# Antibody substitutions against an acyl carrier protein

The target is an acyl carrier protein from Hyphomicrobiales.

Target sequence: MMTADEARGMVLSVLQNLELIDEKQMRELLGTRILDIELAGLGIDSMKVVDLCVGLEERIGREVEVEELIENPSVNSLAAHFAKG

Starting antibody Fv, numbered sequentially along each chain: VH: EVQLQESGPGLAKPSQTLSLTCSVTGSSVTSATWNWIRKFPGNKLEYMGYIRYSGSTYYNPSLKSQISITRDTSKNHYYLQLNSVTTEDTATYYCARDNIRFRLLAVWGTGTTVTVSS VL: DIVLTQSPASLPVSLGQRATISCRASKSLGGLLILLLHWYQQKPGQPPKPLIYLTSLLESGVPARFSGSGSGTDFTLNIHPVEEEDAATYYCQHHTRRSSTFGGGTKLEIK

Co-folded model of the target and the binder:
């Protein structure tokens, strides 16, 4: 339903809205699909993980489990996960 | 509000199959992850397994030759079956619902005690 | 397989003091896996109830005198100040789709 590029843009938008990446990082990541970021490297604490799940839920229309982030621990892997449905 | 209530035989004999029911109100068994936990004399807890909204199951490896978790979506129940019980299976059995997002056992039943003895 | 070792098994404490309960994992819970570490409180005659989830977040209705922290292998539940209603057994849990285990429990007693 959603393409991998659309899913990646959505994930990056949620991260930016939560201030986990800034505008410069957003532009760099949108400019090259090969560039990737590990979620653990973004300084995400427990509350930010909850906010990330909620933000992703709002975009995809279903509940998002913390374990989906654990099993798909980078922007590109998470995007691929959401592109499959 | 979600409520869970266990029911079972109270007593079982060694080598029998133990069958327990969790009756669920306030939520569909097709909407979350549904767990079984037991507490032994001496107050140790053991996680036994779950059935997910999709019907997929997980069993504690120490129990996987004995345990089965199933559900009846029309009755809104889920079940624990434990084969070939011994006195070591004497415990209070709890059913519990996960919080989907956090894998947290958010809502528990009141528990049912099963004693396995000759 | 992850084993959670709680200490102490029994914790007598005076009202108003600090209680510190340890939960140690047999392997480091690196990355986001540390987040699936929860704490439960169980009083006699009641089922366990969630207290702290995702290592450090308080469940709704839980007083601010409870706190959780930890990383790697070492996780801690703190209660300060201890009140009479806190007498209970406390359990840590690591709970994932593929593995779930409880610590052995810590019985908090008011002396």
């Amino acid at each position: 339903m959603m393409t991998a590029d659309e899913a990646r843009g959505m994930v990056l938008s949620v991260l930016q809205n939560l201030e986990l990446i800034d505008e410069k990082q957003m532009r760099e990541l949108l400019g090259t699909r090969i560039l990737d970021i590990e979620l653990a490297g973004l300084g995400i604490d427990s509350m930010k993980v909850v906010d990330l799940c909620v933000g992703l839920e709002e975009r995809i229309g279903r509940e998002v489990e913390v374990e989906e982030l654990i099993e798909n621990p980078s922007v590109n892997s998470l995007a691929a996960h959401f592109a499959k449905g | 509000e979600v409520q869970l209530q266990e029911s079972g035989p109270g007593l079982a004999k060694p080598s029998q199959t133990l069958s327990l029911t969790c009756s669920v109100t306030g939520s569909s068994v097709t909407s979350a992850t549904w767990n079984w936990i037991r507490k032994f004399p001496g107050n140790k807890l053991e996680y036994m397994g779950y059935i997910r909204y999709s019907g997929s199951t997980y069993y504690n490896p120490s129990l996987k030759s004995q345990i089965s978790i199933t559900r009846d979506t029309s009755k809104n129940h889920y079940y624990l079956q434990l084969n070939s019980v011994t006195t070591e299976d004497t415990a209070t059995y709890y059913c519990a619902r996960d919080n989907i997002r956090f894998r947290l056992l958010a809502v528990w039943g009141t528990g049912t005690t099963v004693t396995v003895s000759s | 397989d992850i084993v959670l070792t709680q200490s102490p098994a029994s914790l007598p404490v005076s009202l108003g003091q600090r209680a510190t309960i340890s939960c140690r994992a047999s392997k480091s819970l690196g990355g986001l896996l540390i987040l699936l570490l929860h704490w439960y409180q169980q009083k006699p005659g009641q089922p366990p109830k969630p207290l702290i989830y995702l290592t450090s977040l308080l469940e709704s209705g839980v007083p601010a005198r409870f706190s959780g922290s930890g990383s790697g292998t070492d996780f801690t539940l703190n209660i300060h100040p201890v009140e009479e209603e806190d007498a209970a057994t406390y359990y840590c849990q690591h709970h994932t789709r593929r593995s779930s285990t409880f610590g052995g429990g810590t019985k908090l007693e008011i002396k």

All structures and binding effects described here are computed predictions, not measurements.

## Trial 1

Light-chain L33 packs against target I70, and light-chain L35 against target S46 and V49. Are L33F and L35Y together predicted to strengthen binding?

Result: No, predicted binding stays about the same, and the starting design remains the incumbent. F33 rests on target A40, while Y35 finds no lasting partner. Neighboring light-chain L32 and I34 pick up target P73 and V49, so the loop seems to trade contacts without net benefit.

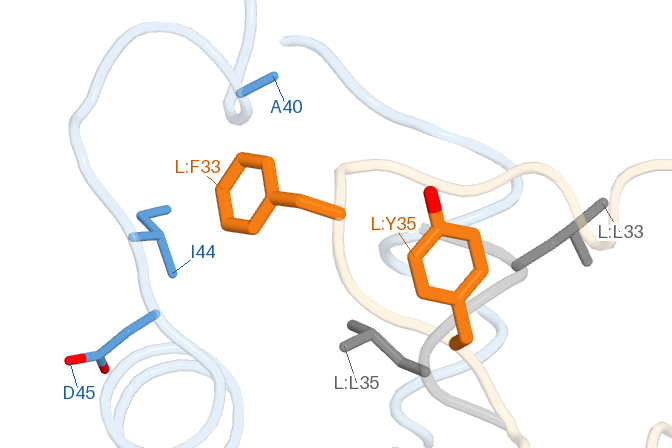
Light-chain L33F and L35Y near target A40, I44 and D45, with the old binder laid onto the new pose (old side chains gray, new orange, target residues blue). Throughout, dashed lines are the polar contacts of just the one model drawn; the discussion ignores those that don't recur across predictions.

## Trial 2

Heavy-chain R101 packs on target C53, forms a salt bridge with E57 and hydrogen-bonds to V66 backbone to backbone. Light-chain R97 pairs with target E65 and E71 and holds E67 through packing and a backbone hydrogen bond. Will heavy-chain R101H with light-chain R97K let the modelled binder engage more strongly?

Result: No, less strongly in the model, so both are dropped. H101 keeps the backbone bond but leaves C53 and offers E57 only a hydrogen bond. K97 loses E65. These acidic sites probably suit arginine's reach and broad charged tip, though the two effects cannot be separated.

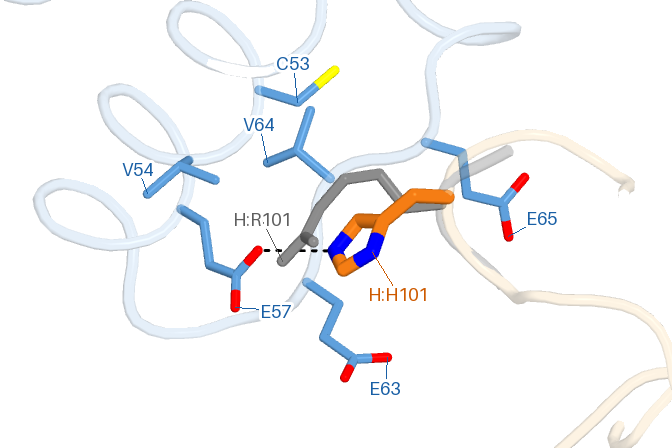
Heavy-chain R101H with target C53, V54, E57 and E63 to E65.

## Trial 3

Heavy-chain R52 forms a salt bridge with target E65, and light-chain L35 lies against target S46 and V49. Should you expect heavy-chain R52G with light-chain L35I to leave binding intact, or change it?

Result: Expect a change, much for the worse, and the incumbent stays. The variant cannot be placed reliably on the target, so contacts offer no explanation. Flexible glycine or beta-branched isoleucine might disturb a loop's shape.

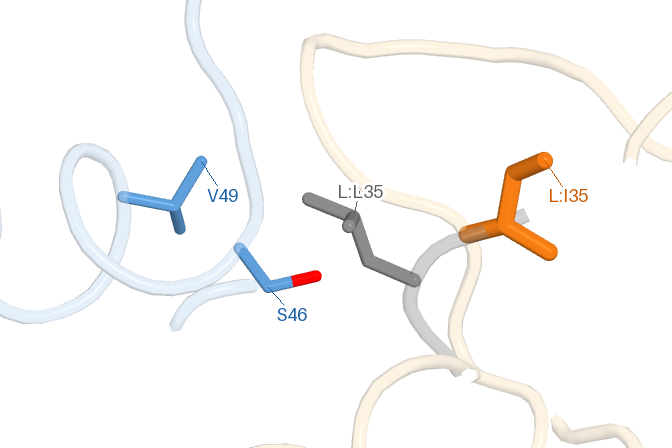
Light-chain L35I near target S46 and V49, with the variant laid onto the earlier design's pose.

## Trial 4

Heavy-chain F102 packs against target V50, and light-chain S56 hydrogen-bonds to target S46. Do heavy-chain F102V and light-chain S56D strengthen predicted binding?

Result: Yes, predicted binding strengthens, and this becomes the incumbent. V102 only grazes target V50 and V66, while D56 keeps the S46 bond. Heavy-chain R101 gains target V54, and light-chain L33 trades target I70 for L39 and V49. The smaller valine may let the loops settle differently, or aspartate may accept the hydrogen bond better.

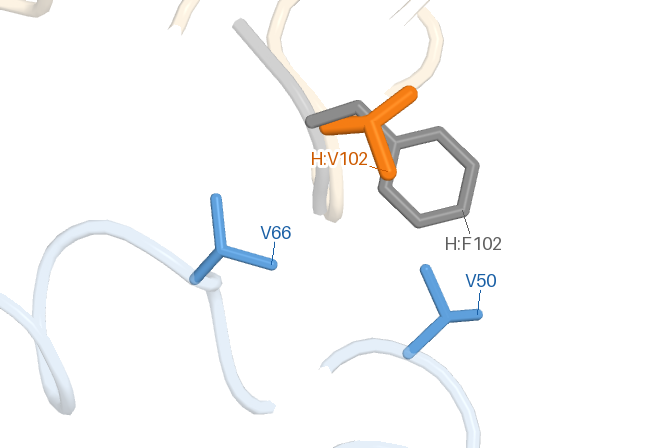
Heavy-chain F102V with target V50 and V66.

## Trial 5

In the heavy chain, I100 packs on target E65, R101 holds target C53, V54, E57 and V66, and V102 skims target V50 and V66. Will I100Y, R101L and V102W make the predicted engagement stronger?

Result: No, it is predicted to be far weaker, and none is kept. No dependable pose emerges. Leucine cannot form the E57 salt bridge, and the added rings may crowd CDR-H3, but any of these could be responsible.

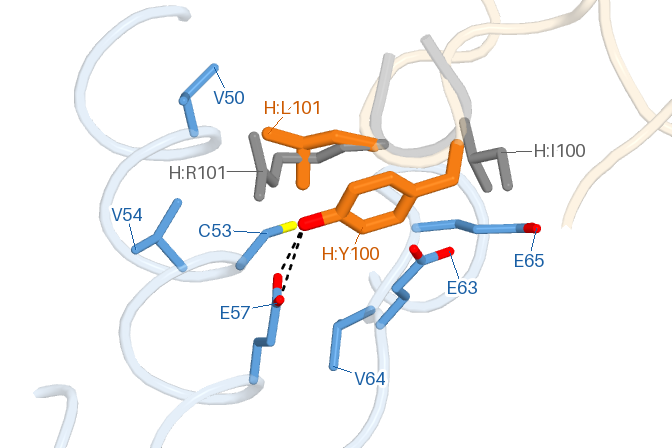
Heavy-chain R101L and I100Y with target V50, C53, V54, E57 and E63 to E65.

## Trial 6

Heavy-chain I100 rests on target E65, and light-chain L33 on target L39, V49 and L69. Should you expect heavy-chain I100R with light-chain L33I to preserve binding or alter it?

Result: Expect it to alter for the worse, so the incumbent stands. R100 forms salt bridges with target E63 and E65, but I33 exchanges leucine's partners for target I44, and heavy-chain R101 loses V54. The lost hydrophobic packing plausibly outweighs the new charge pairing.

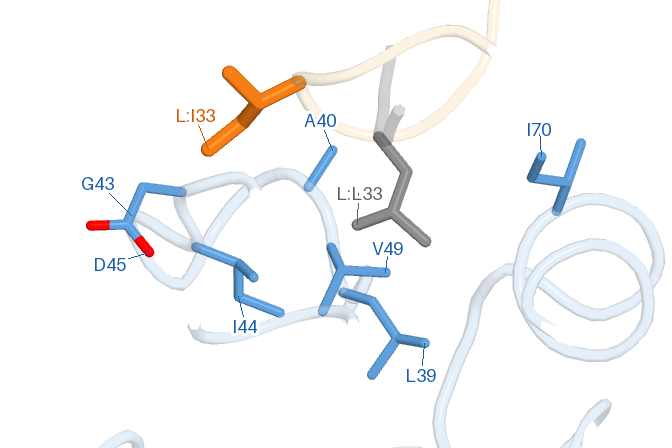
Light-chain L33I with target L39, A40, G43, I44, D45, V49 and I70.

## Trial 7

Heavy-chain R101 spans target C53, V54, E57 and V66, and light-chain D56 hydrogen-bonds to target S46. Are heavy-chain R101Y and the light-chain reversion D56S predicted to tighten binding?

Result: No, predicted binding gets much weaker, with no trustworthy pose, and both are discarded. Serine at light-chain 56 bonded to S46 in the starting design, so suspicion falls mainly on R101Y. Tyrosine, like histidine and leucine, cannot match arginine's charge and flexible reach.

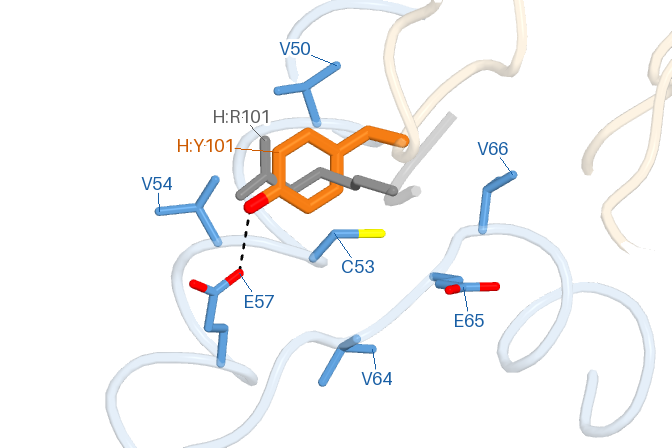
Heavy-chain R101Y with target V50, C53, V54, E57 and V64 to V66.

## Trial 8

In the light chain, L32 brushes target A40, L54 lightly touches target S46, V50 and V66, and R97 binds target E65, E67 and E71. Will L32N, L54Y and R97W let the modelled binder hold on more strongly?

Result: No, far less strongly in the model, and the incumbent is unchanged. N32 still only brushes A40, Y54 presses on S46, V50 and V66, and W97 spreads over the glutamates and hydrogen-bonds to E65. However, arginine's salt bridges disappear, as does the bond from light-chain D56 to S46. Extra packing apparently cannot replace these polar interactions.

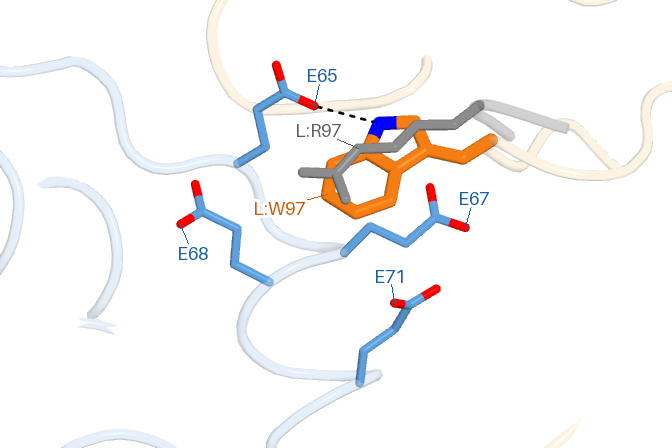
Light-chain R97W with target E65, E67, E68 and E71.

## Trial 9

Light-chain L33 packs against target L39, V49 and L69, while light-chain R97 pairs with target E65 and E71 and holds E67. Should you expect L33E and R97Y to leave binding as it is, or shift it?

Result: Expect a shift for the worse, and neither is carried forward. E33 merely grazes target I70, and light-chain I34 loses target S46, V49 and I70. Y97 retains E67 but forms no salt bridges. Each substitution looks mismatched, putting charge by a hydrophobic patch or removing it from an acidic one.

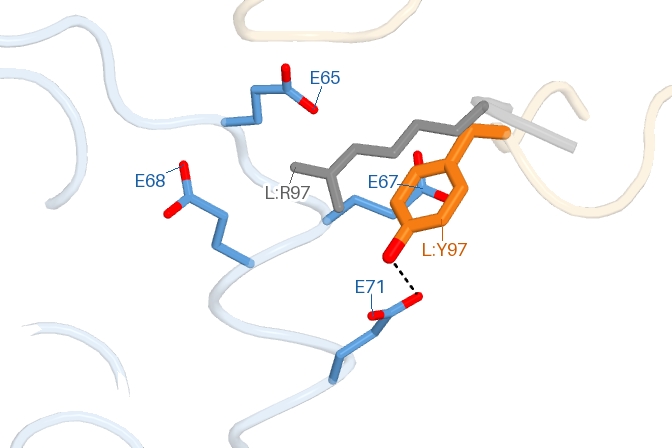
Light-chain R97Y with target E65, E67, E68 and E71.

## Trial 10

Heavy-chain I100 packs on target E65, while light-chain L35 now has no persistent target contact. Do heavy-chain I100R and light-chain L35S improve predicted binding?

Result: Yes, predicted binding improves, giving a new incumbent. R100 packs against target E63 and forms a salt bridge with it, while S35 stays uninvolved. The charge pairing is the likelier cause, though serine could act indirectly. This also points to L33I as the liability in trial 6.

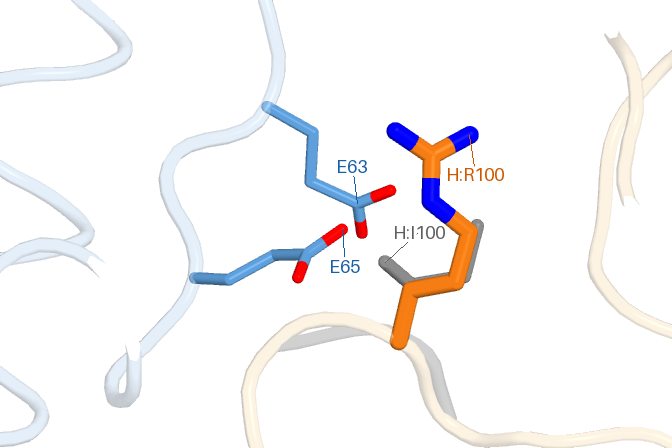
Heavy-chain I100R with target E63 and E65.

## Trial 11

Heavy-chain R103 forms salt bridges with target E65 and E67, and light-chain I34 packs on target S46, V49 and I70. Will heavy-chain R103S with light-chain I34S make the predicted engagement stronger?

Result: No, it is predicted to be about as strong, and the incumbent stays. S103 only skims E67, S34 hydrogen-bonds to S46, and light-chain L54 gains packing on target V66. The new contacts may offset the losses, or R103 may add little where light-chain R97 already serves the same glutamates.

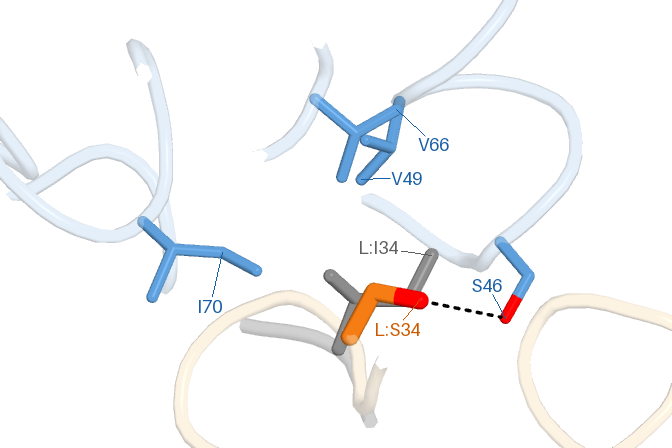
Light-chain I34S with target S46, V49, V66 and I70.

## Trial 12

Light-chain L32 has only glancing contact with target A40, and light-chain L36 packs on target E67 and I70. Should you expect L32F and L36G to leave binding intact, or change it?

Result: Expect a large change for the worse, so both are dropped. F32 packs against target L39, A40 and I44, but G36 makes no stable contact, and light-chain I34 loses target V49 and I70. Removing the leucine side chain may leave a gap and loosen CDR-L1.

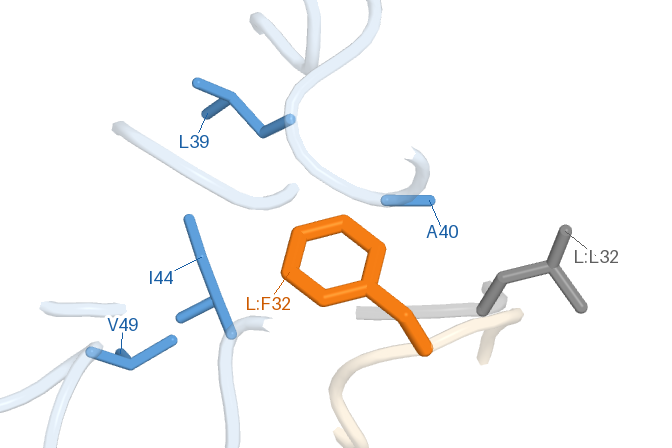
Light-chain L32F with target L39, A40, I44 and V49.

## Trial 13

Heavy-chain R100 pairs with target E63, light-chain L36 lies against target E67 and I70, and light-chain T96 grazes E67. Are heavy-chain R100Y and light-chain L36F and T96S predicted to strengthen binding?

Result: No, predicted binding gets far weaker, and the incumbent holds. Y100 touches target E57 and E63 and hydrogen-bonds to E57, but the salt bridge is gone. F36 adds target V66, S96 changes little, and light-chain R98 gains a salt bridge with target E71. The lost charge or a poorly fitting ring may be responsible, though the contacts hardly explain so large a drop.

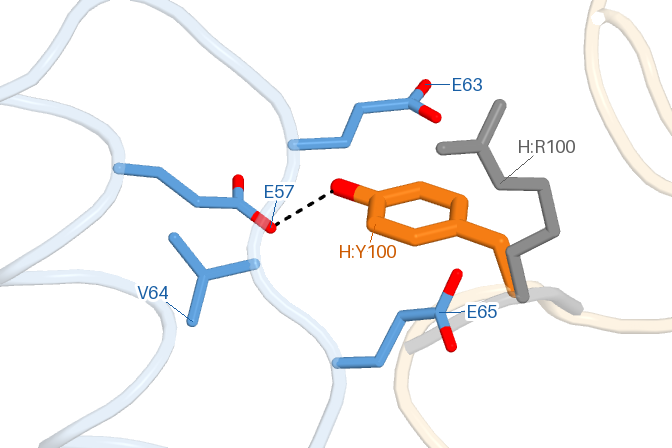
Heavy-chain R100Y with target E57 and E63 to E65.

## Trial 14

Light-chain I34 packs on target S46, V49 and I70, while light-chain L54 lightly touches target S46, V50 and V66. Will I34N and L54F let the modelled binder engage more firmly?

Result: No, much less firmly in the model, and neither is kept. N34 only brushes S46, while F54 packs on S46, V49 and V66. Light-chain L33 loses target L39 and L69, and light-chain L36 loses I70. Since serine was tolerated at 34 in trial 11, the ring at 54 is the likelier problem, perhaps displacing CDR-L1.

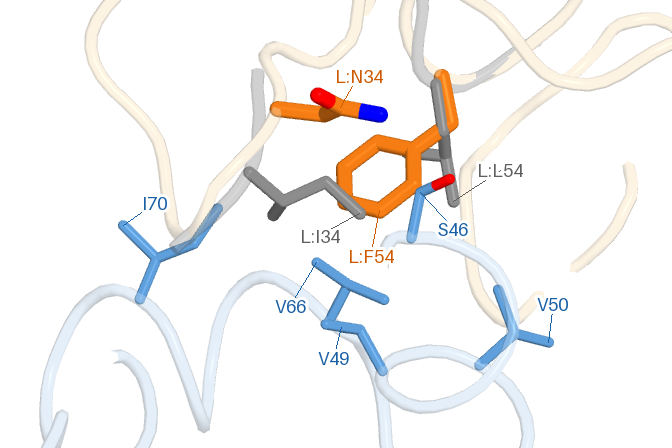
Light-chain L54F and I34N with target S46, V49, V50, V66 and I70.

## Trial 15

Heavy-chain R52 forms a salt bridge with target E65, heavy-chain R103 pairs with target E65 and E67, and light-chain T96 grazes E67. Should you expect heavy-chain R52K and R103S with light-chain T96N to preserve binding or alter it?

Result: Expect it to alter for the better, and this becomes the incumbent. K52 has no consistent target contact, S103 skims E67, and N96 packs against it. Heavy-chain R100 gains packing on E65, light-chain L54 gains target V66, and light-chain R98 takes over target E71 from R97. Thinning the arginines around E65 may let those remaining settle better, but no single substitution can be credited.

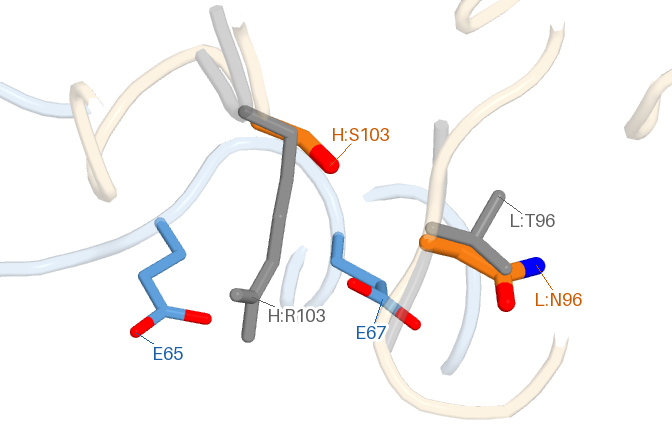
Heavy-chain R103S and light-chain T96N with target E65 and E67.

## The best design

The trial 15 design is the best overall, with a confidently modelled interface and far better predicted binding than the start. It carries heavy-chain R52K, I100R, F102V and R103S, and light-chain L35S, S56D and T96N.

Final sequence: VH: EVQLQESGPGLAKPSQTLSLTCSVTGSSVTSATWNWIRKFPGNKLEYMGYIKYSGSTYYNPSLKSQISITRDTSKNHYYLQLNSVTTEDTATYYCARDNRRVSLLAVWGTGTTVTVSS VL: DIVLTQSPASLPVSLGQRATISCRASKSLGGLLISLLHWYQQKPGQPPKPLIYLTDLLESGVPARFSGSGSGTDFTLNIHPVEEEDAATYYCQHHNRRSSTFGGGTKLEIK

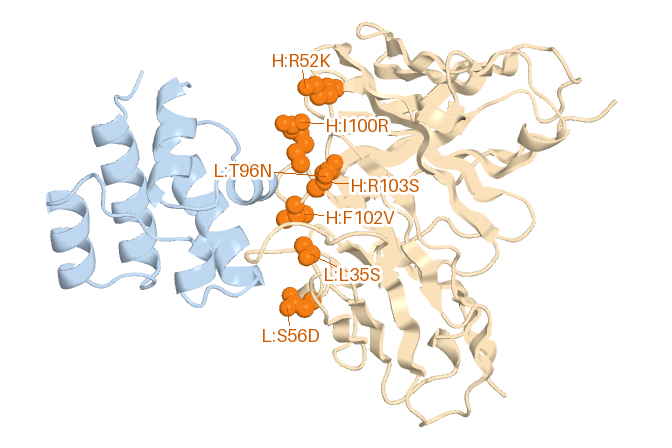
The whole final complex, with the target pale blue, the binder pale orange and side chains that differ from the start as orange spheres.

## What this target wants

The predictions favor well-placed arginines along the target's acidic stretch. Heavy-chain R101 pairs with E57 while packing on C53 and V54, and heavy-chain R100 pairs with E63 and E65. Light-chain R97 holds E65 and E67, and R98 reaches E71. Every variant replacing R100, R101 or R97 fares worse, although always alongside other substitutions. The arginines at heavy-chain 52 and 103 appear dispensable.

On the hydrophobic surface, the predictions favor aliphatic light-chain residues: L33 against target L39, V49 and L69, L36 against I70, L54 against V66, and L57 against M47. Light-chain I34 packs on V49 and I70 but seems more tolerant. Target S46 suits a hydrogen-bond partner such as light-chain D56, and small side chains serve at heavy-chain 102 and light-chain 35.

The predictions argue against isoleucine or glutamate at light-chain 33, glycine at light-chain 36, and aromatic rings at light-chain 36 or 54 or in place of the key arginines. No trial that introduces an aromatic residue improves predicted binding, even when the ring adds contacts.